# Side-chain swaps in a nanobody against an ester cyclase

The target is an ester cyclase from Paenibacillaceae. Its site combines a helix face, strands and nearby loops.

Target sequence: MTADYIDHAYQPHTVDGLKQMAIVLNTAFPDQYSTINEIIAQGDKVMVRMIMRGTHLGEFRGTAPTGNRIEATIYREYVIRDGQIAEHWALFDTAMLLRQIGAQLSFDNACKIKKD

Starting nanobody: EVQLLESGGGLVQPGGSLRLSCAASGRTSSINTMGWFRQAPGKGREFVATIKLIIDLTYYGDSVKGRFTISRDNSKNTAYLQMNSLRAEDTAVYYCAAPGPIVLPGKYPEHFGYWGQGTQVTVSS

Backbone model:
Amino acid sequence: MTADYIDHAYQPHTVDGLKQMAIVLNTAFPDQYSTINEIIAQGDKVMVRMIMRGTHLGEFRGTAPTGNRIEATIYREYVIRDGQIAEHWALFDTAMLLRQIGAQLSFDNACKIKKD
Amino acid sequence: EVQLLESGGGLVQPGGSLRLSCAASGRTSSINTMGWFRQAPGKGREFVATIKLIIDLTYYGDSVKGRFTISRDNSKNTAYLQMNSLRAEDTAVYYCAAPGPIVLPGKYPEHFGYWGQGTQVTVSS
Repeated sequence: MTADYIDHAYQPHTVDGLKQMAIVLNTAFPDQYSTINEIIAQGDKVMVRMIMRGTHLGEFRGTAPTGNRIEATIYREYVIRDGQIAEHWALFDTAMLLRQIGAQLSFDNACKIKKD
Repeated sequence: EVQLLESGGGLVQPGGSLRLSCAASGRTSSINTMGWFRQAPGKGREFVATIKLIIDLTYYGDSVKGRFTISRDNSKNTAYLQMNSLRAEDTAVYYCAAPGPIVLPGKYPEHFGYWGQGTQVTVSS
């Protein structure tokens, strides 16, 4: 990674955010792995679609382990600079993941928009 | 079409240190992760550490966390395992591993398709 790496997906917006998310996922899904479905590159940008797989064996977002198998699609975008990753985005299908472990989607939070 | 070669094993006293190396050759441009596993006599392969090569993210097994460090050479296809504060229970054959080209592995041996022949580490007084 570059010295000025920016993580747009996780907080903090540094490599530490990426590392913290990895800890969360490995705690909840210790057998997790992914397979790449597609890579598209143009210029200094790379887009990847992948599927993360595993078993719900640890706590995730307040839900105790269920033993359920999970599959979640992840889209990632990278900016490459001088052969190194400079920037990273990720979109995780969190709604699908929560349904697979029997967690309820929070409609109240989705319907609570700031007035104006 | 990826070959992995471990080196740096040997006999060491408890509390000592060793550094293992794994050199990758062949079609190394497809390697996204390198990992270390170990196998004590009569046991299965235990996860030790992985490093995701593009983002330099590291993961460690619970029994080695805080004592072992995985790293890599940016200009070479070589991974290193620095083993500190060694204990008798660290005695094992240590294997270097890498996944197939479309697999982004976790920490289970089944996620890895390429394996070295192993290097013996013996911790004994």

Numbering is sequential along each chain, with no antibody scheme. Initially, the binder's CDR2 loop lies against target Met1, Ile85 and the helix around Lys19, while CDR3 follows the target from Pro30 to Ile36. Structures and effects on binding are all computed, judged from predicted interfaces rather than measured. Each step changes the running best binder, and swaps carry forward only where stated.

## Pro105 to glutamate

What does glutamate in place of Pro105 do to the strength of the complex? It is predicted to weaken it greatly. This CDR3 proline only grazes target Tyr33, yet the variant cannot be placed reliably. Proline's rigid ring may help shape the loop.

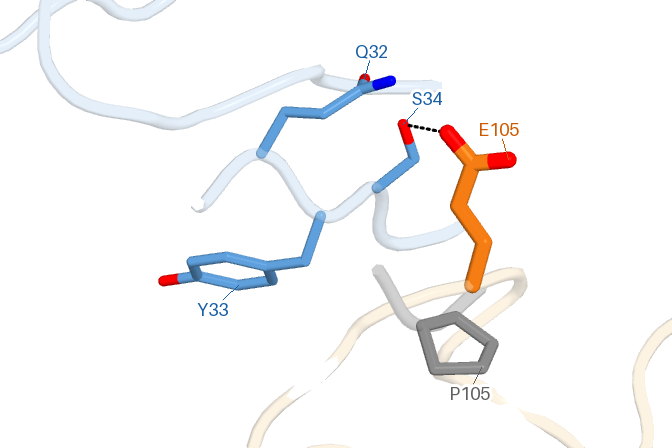
Glutamate (orange) in place of Pro105 (gray), with target Gln32, Tyr33 and Ser34 (blue). In every panel, a dashed line is a polar contact in that particular model; the description keeps to bonds found in a majority of the models.

## Lys107 to tryptophan

Does the variant with tryptophan in place of Lys107 bind more tightly than the running best? No, far less tightly, by prediction. The CDR3 lysine rests against target Pro30, whereas tryptophan leaves the binding arrangement uncertain. A bulky ring may suit this spot less than a flexible, charged chain.

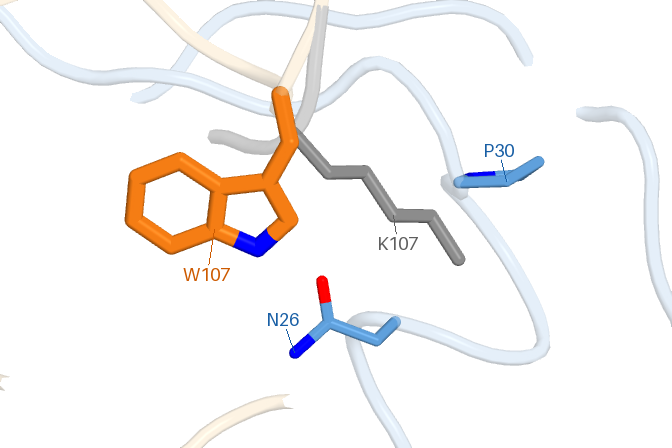
Tryptophan in place of Lys107, with target Asn26 and Pro30.

## Ile55 to leucine, Val103 to leucine, Pro105 to valine

How do leucines in place of Ile55 and Val103, with valine in place of Pro105, rate for binding? Very harmful, the prediction suggests. Ile55 in CDR2 meets target Met1 and Ile85, while the two CDR3 residues only brush the strand. No dependable arrangement emerges, and no single swap can be blamed.

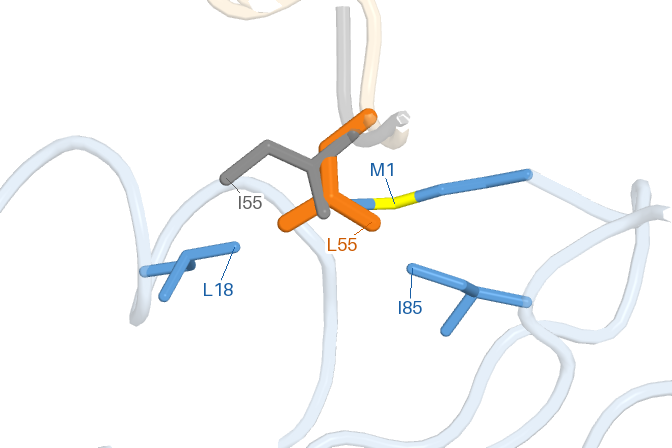
Leucine in place of Ile55, with target Met1, Leu18 and Ile85.

## His111 to isoleucine

What does isoleucine in place of His111 do to the complex? It sharply weakens predicted binding. The CDR3 histidine lies against target Asp31 and Tyr33, and the variant has no clear placement. A purely hydrocarbon side chain may suit these polar neighbors poorly.

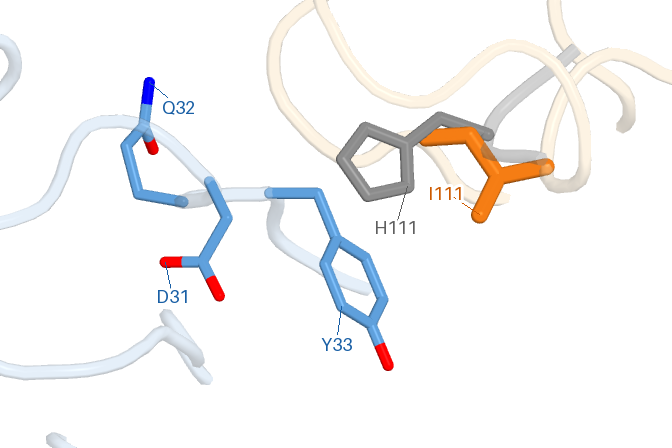
Isoleucine in place of His111, with target Asp31, Gln32 and Tyr33.

## Leu104 to asparagine

Does asparagine in place of Leu104 give tighter binding? No, much looser binding is expected. The CDR3 leucine pairs backbones with target Ser34 and contacts target Ile36 and Met50. With asparagine, no trustworthy fit appears, plausibly because a polar amide matches that greasy patch poorly.

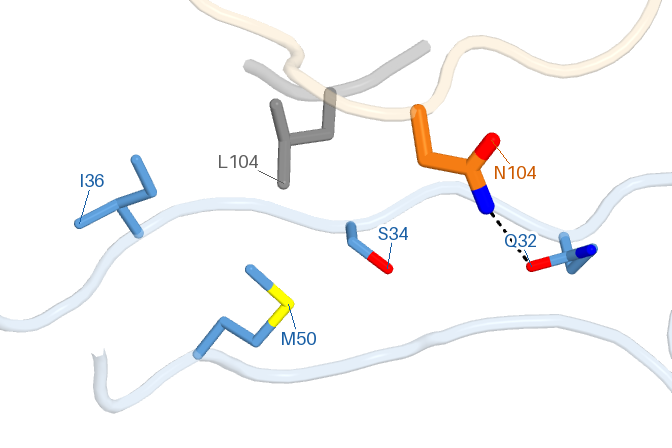
Asparagine in place of Leu104, with target Ser34, Ile36 and Met50.

## Leu57 to phenylalanine, Ile102 to valine, Gly106 to phenylalanine

How do phenylalanines in place of Leu57 and Gly106, with valine in place of Ile102, rate? Harmful to binding, as modelled. Along the target helix, binder residue 57 keeps Lys19 but trades Leu18 for Ala22 and Ile23. Val102 retains the backbone bond to target Ile36, while binder Phe106 and Tyr59 gain contact with target Asn26. These contacts do not explain the decline.

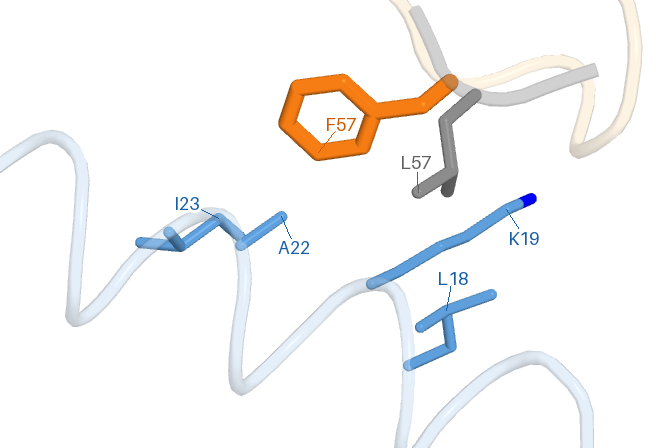
Phenylalanine in place of Leu57, with target Leu18, Lys19, Ala22 and Ile23.

## Lys107 to tyrosine

What does tyrosine in place of Lys107 do to binding strength? It lowers it greatly in the prediction. Lysine's contact with target Pro30 gives way to an unresolved arrangement. As with tryptophan, lost charge or added bulk could be responsible.

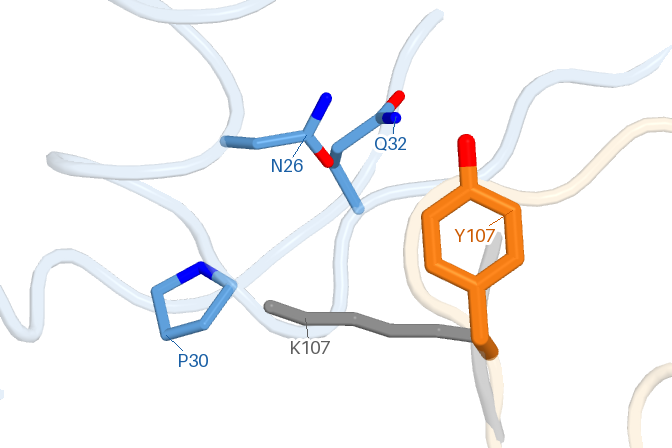
Tyrosine in place of Lys107, with target Asn26, Pro30 and Gln32.

## Gly106 to lysine

Does the variant with lysine in place of Gly106 hold the target more tightly? No, its computed hold is far weaker. This CDR3 glycine skims target Gln32 and Tyr33, and the variant finds no convincing position. A long, charged chain may be hard to accommodate here.

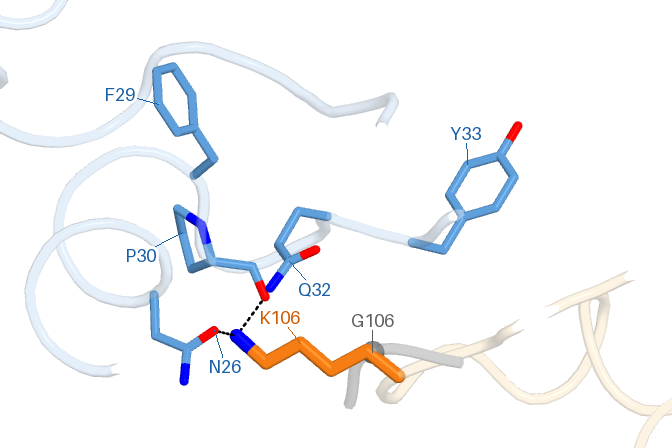
Lysine in place of Gly106, with target Asn26, Gln32 and Tyr33.

## Tyr108 to leucine

How does leucine in place of Tyr108 rate? Beneficial to predicted binding, so it joins the running best. This CDR3 position keeps target Asp31 but releases target Pro30, and binder Leu57 loses target Leu18. A smaller side chain may let the loop settle better, though the contacts alone do not explain the gain.

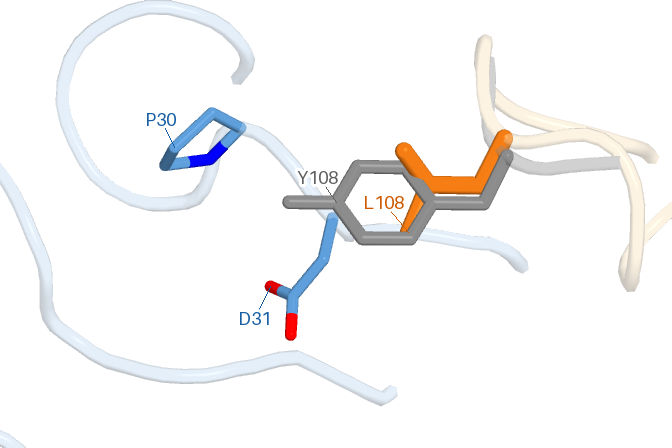
Leucine in place of Tyr108, with target Pro30 and Asp31.

## Leu104 to valine

What does valine in place of Leu104 do to the complex? It is predicted to strengthen it, and the swap is kept. Valine preserves the backbone hydrogen bond to target Ser34 and the packing against Ser34 and Ile36, without reaching target Met50. Its branching near the backbone favors an extended shape, which may support strand pairing.

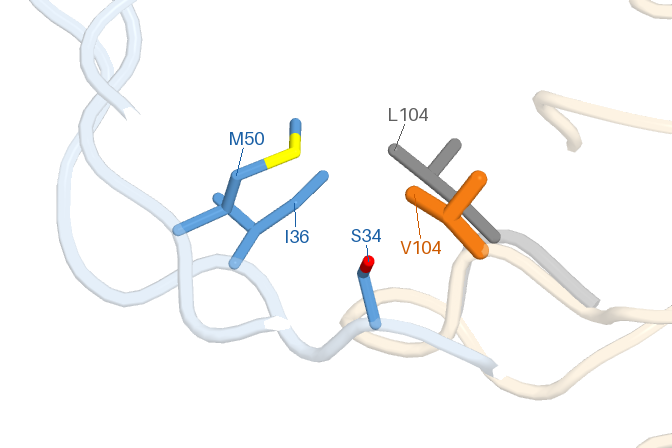
Valine in place of Leu104, with target Ser34, Ile36 and Met50.

## Gly100 to alanine, Ile102 to tyrosine, Gly106 to valine

Is binding tighter with alanine in place of Gly100, tyrosine in place of Ile102 and valine in place of Gly106? Yes, by prediction, and all three CDR3 swaps carry forward. Tyr102 adds packing to its backbone bond with target Ile36, Val106 settles against target Gln32, and residue 100 still makes no lasting contact.

Binder Ile55 and Leu57 gain target Leu18 and Ala22 respectively, while binder His111 loses a hydrogen bond to the target's Asp31 backbone. Replacing glycines may stiffen the loop, but the credit cannot be divided.

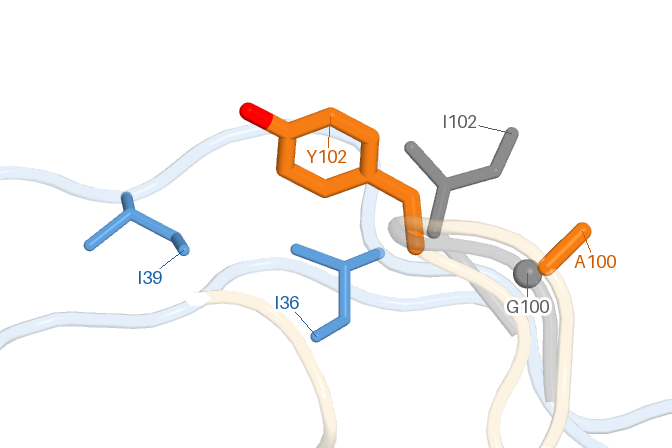
Tyrosine in place of Ile102 and alanine in place of Gly100, with target Ile36 and Ile39.

## Tyr102 to asparagine

How does asparagine in place of Tyr102 rate? Most likely neutral for modelled binding, so tyrosine stays. Asparagine keeps both the backbone bond and the packing with target Ile36, and binder Tyr59 picks up target Asn26. The aromatic ring therefore seems dispensable.

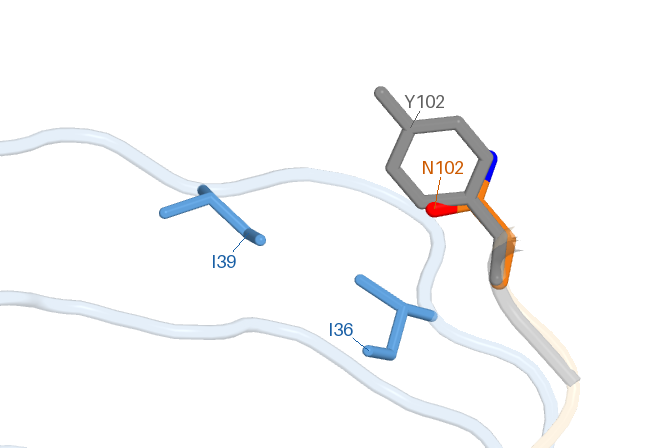
Asparagine in place of Tyr102, with target Ile36 and Ile39.

## Ile54 to valine, Val104 to isoleucine, Pro105 to arginine

What do valine in place of Ile54, isoleucine in place of Val104 and arginine in place of Pro105 do to the complex? They are expected to weaken it severely. Beforehand, these positions meet target Ile85, pair with target Ser34 and graze target Tyr33, respectively. Afterward, the binder's placement is uncertain. Losing proline is a plausible cause, but this step does not isolate it.

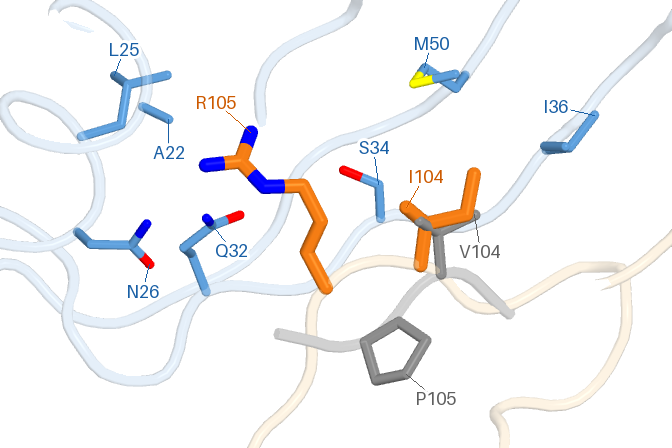
Isoleucine in place of Val104 and arginine in place of Pro105, with target Asn26, Ser34, Ile36 and Met50.

## Asp56 to glutamate

Does glutamate in place of Asp56 tighten binding? No, predicted binding is about as tight, and aspartate stays. Either CDR2 acid hydrogen-bonds to the backbone of target Met1, so the extra length appears to matter little.

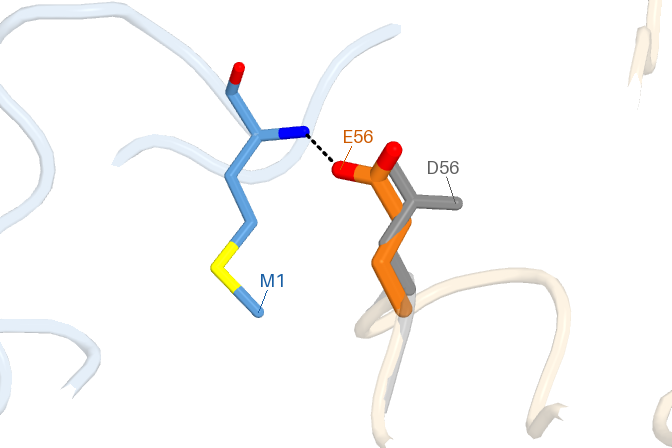
Glutamate in place of Asp56, with target Met1.

## Val104 to tyrosine, Leu108 to arginine, His111 to arginine

How does tyrosine in place of Val104, with arginines in place of Leu108 and His111, rate? Harmful to computed binding. Tyr104 reaches target Met50, Arg108 keeps target Asp31, and Arg111 adds a hydrogen bond to target Tyr33. However, binder Ile54 and Ile55 leave target Ile85, and binder Leu57 leaves target Ala22. The CDR2 losses may outweigh the CDR3 gains.

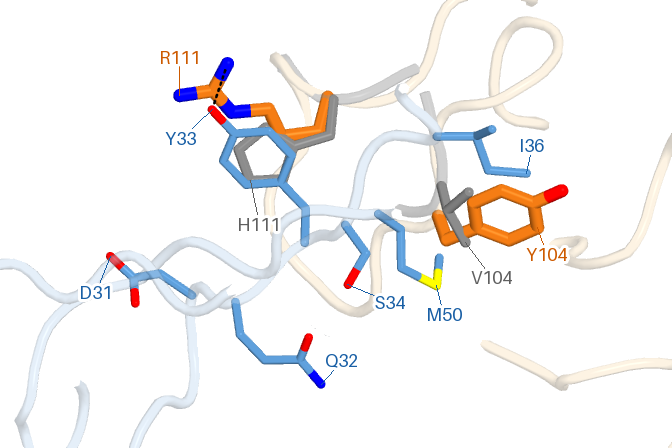
Tyrosine in place of Val104 and arginine in place of His111, with target Asp31, Tyr33, Ile36 and Met50.

## Lys107 to tyrosine in the altered CDR3

What does tyrosine in place of Lys107 do now that its neighbors have changed? It again greatly weakens predicted binding. Tyrosine keeps target Pro30, hydrogen-bonds to its backbone and reaches target Asn26, while binder Leu57 loses target Ala22. The contacts do not account for so large a drop.

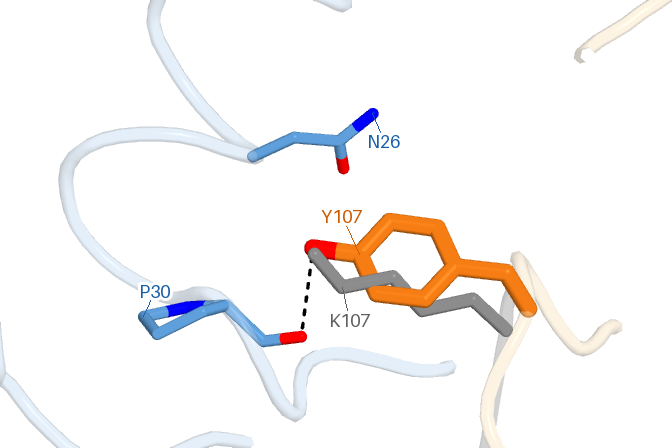
Tyrosine in place of Lys107, with target Asn26 and Pro30.

## Val104 to leucine

Does the variant with leucine back in place of Val104 bind more tightly than the running best? No, less tightly in the prediction. Leucine regains target Met50. In CDR2, Ile54 gains target Met1, and Ile55 gains target Val15 and a backbone hydrogen bond with target Lys19. Both lose target Ile85, however, and binder Leu57 loses target Ala22. The same losses accompany Tyr104, suggesting that a longer side chain here shifts CDR2.

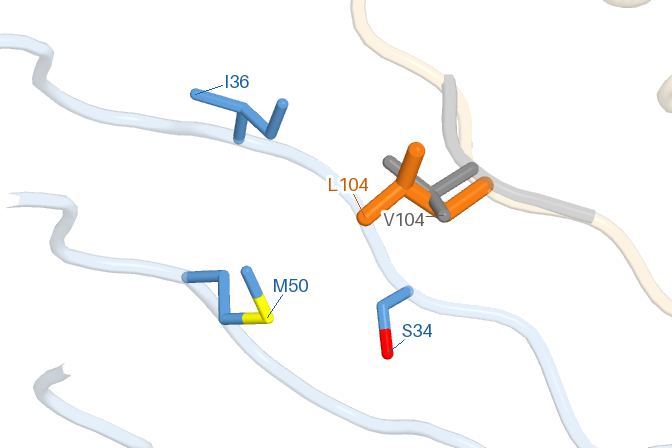
Leucine in place of Val104, with target Ser34, Ile36 and Met50.

## The overall best design

The best design carries Ala100, Tyr102, Val104, Val106 and Leu108. It is predicted to bind far better than the start, with a confidently modelled interface.

Final sequence: EVQLLESGGGLVQPGGSLRLSCAASGRTSSINTMGWFRQAPGKGREFVATIKLIIDLTYYGDSVKGRFTISRDNSKNTAYLQMNSLRAEDTAVYYCAAPAPYVVPVKLPEHFGYWGQGTQVTVSS

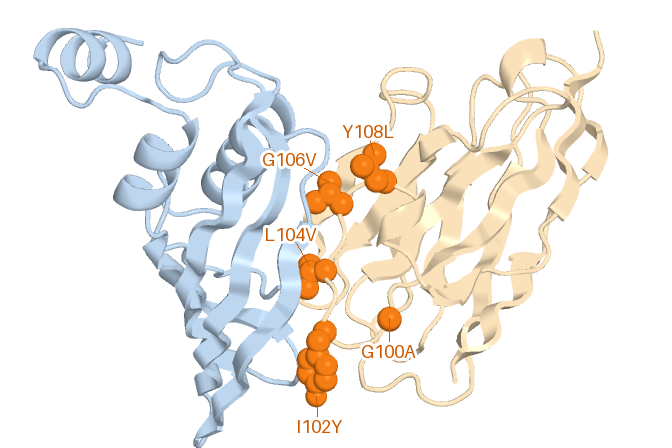
The whole final complex, with the target pale blue, the binder pale orange and side chains that differ from the start as orange spheres.

## What this target wants

The predictions favor a CDR3 that pairs with the target strand, through backbone hydrogen bonds from binder positions 102 and 104 to target Ile36 and Ser34. Position 102 accepts tyrosine or asparagine, while 104 does best with compact, hydrophobic valine. Binder Val106, Lys107, Leu108 and His111 cover target Gln32, Pro30, Asp31 and Tyr33, respectively. Leucine outperforms tyrosine at 108, whereas Val106 and Ala100 are supported only as part of a group.

In CDR2, the favored design sets hydrophobic Ile54 and Ile55 against target Ile85, with Ile55 also meeting target Leu18 and Tyr78. Binder Leu57 and Tyr59 lie on the helix, and either acid at 56 serves target Met1.

The predictions argue for keeping binder Pro105 and avoiding aromatics at 107, lysine at 106, isoleucine at 111, and asparagine or longer side chains at 104. They also discourage pursuing extra CDR3 contacts at the expense of CDR2's packing against target Ile85 and Ala22.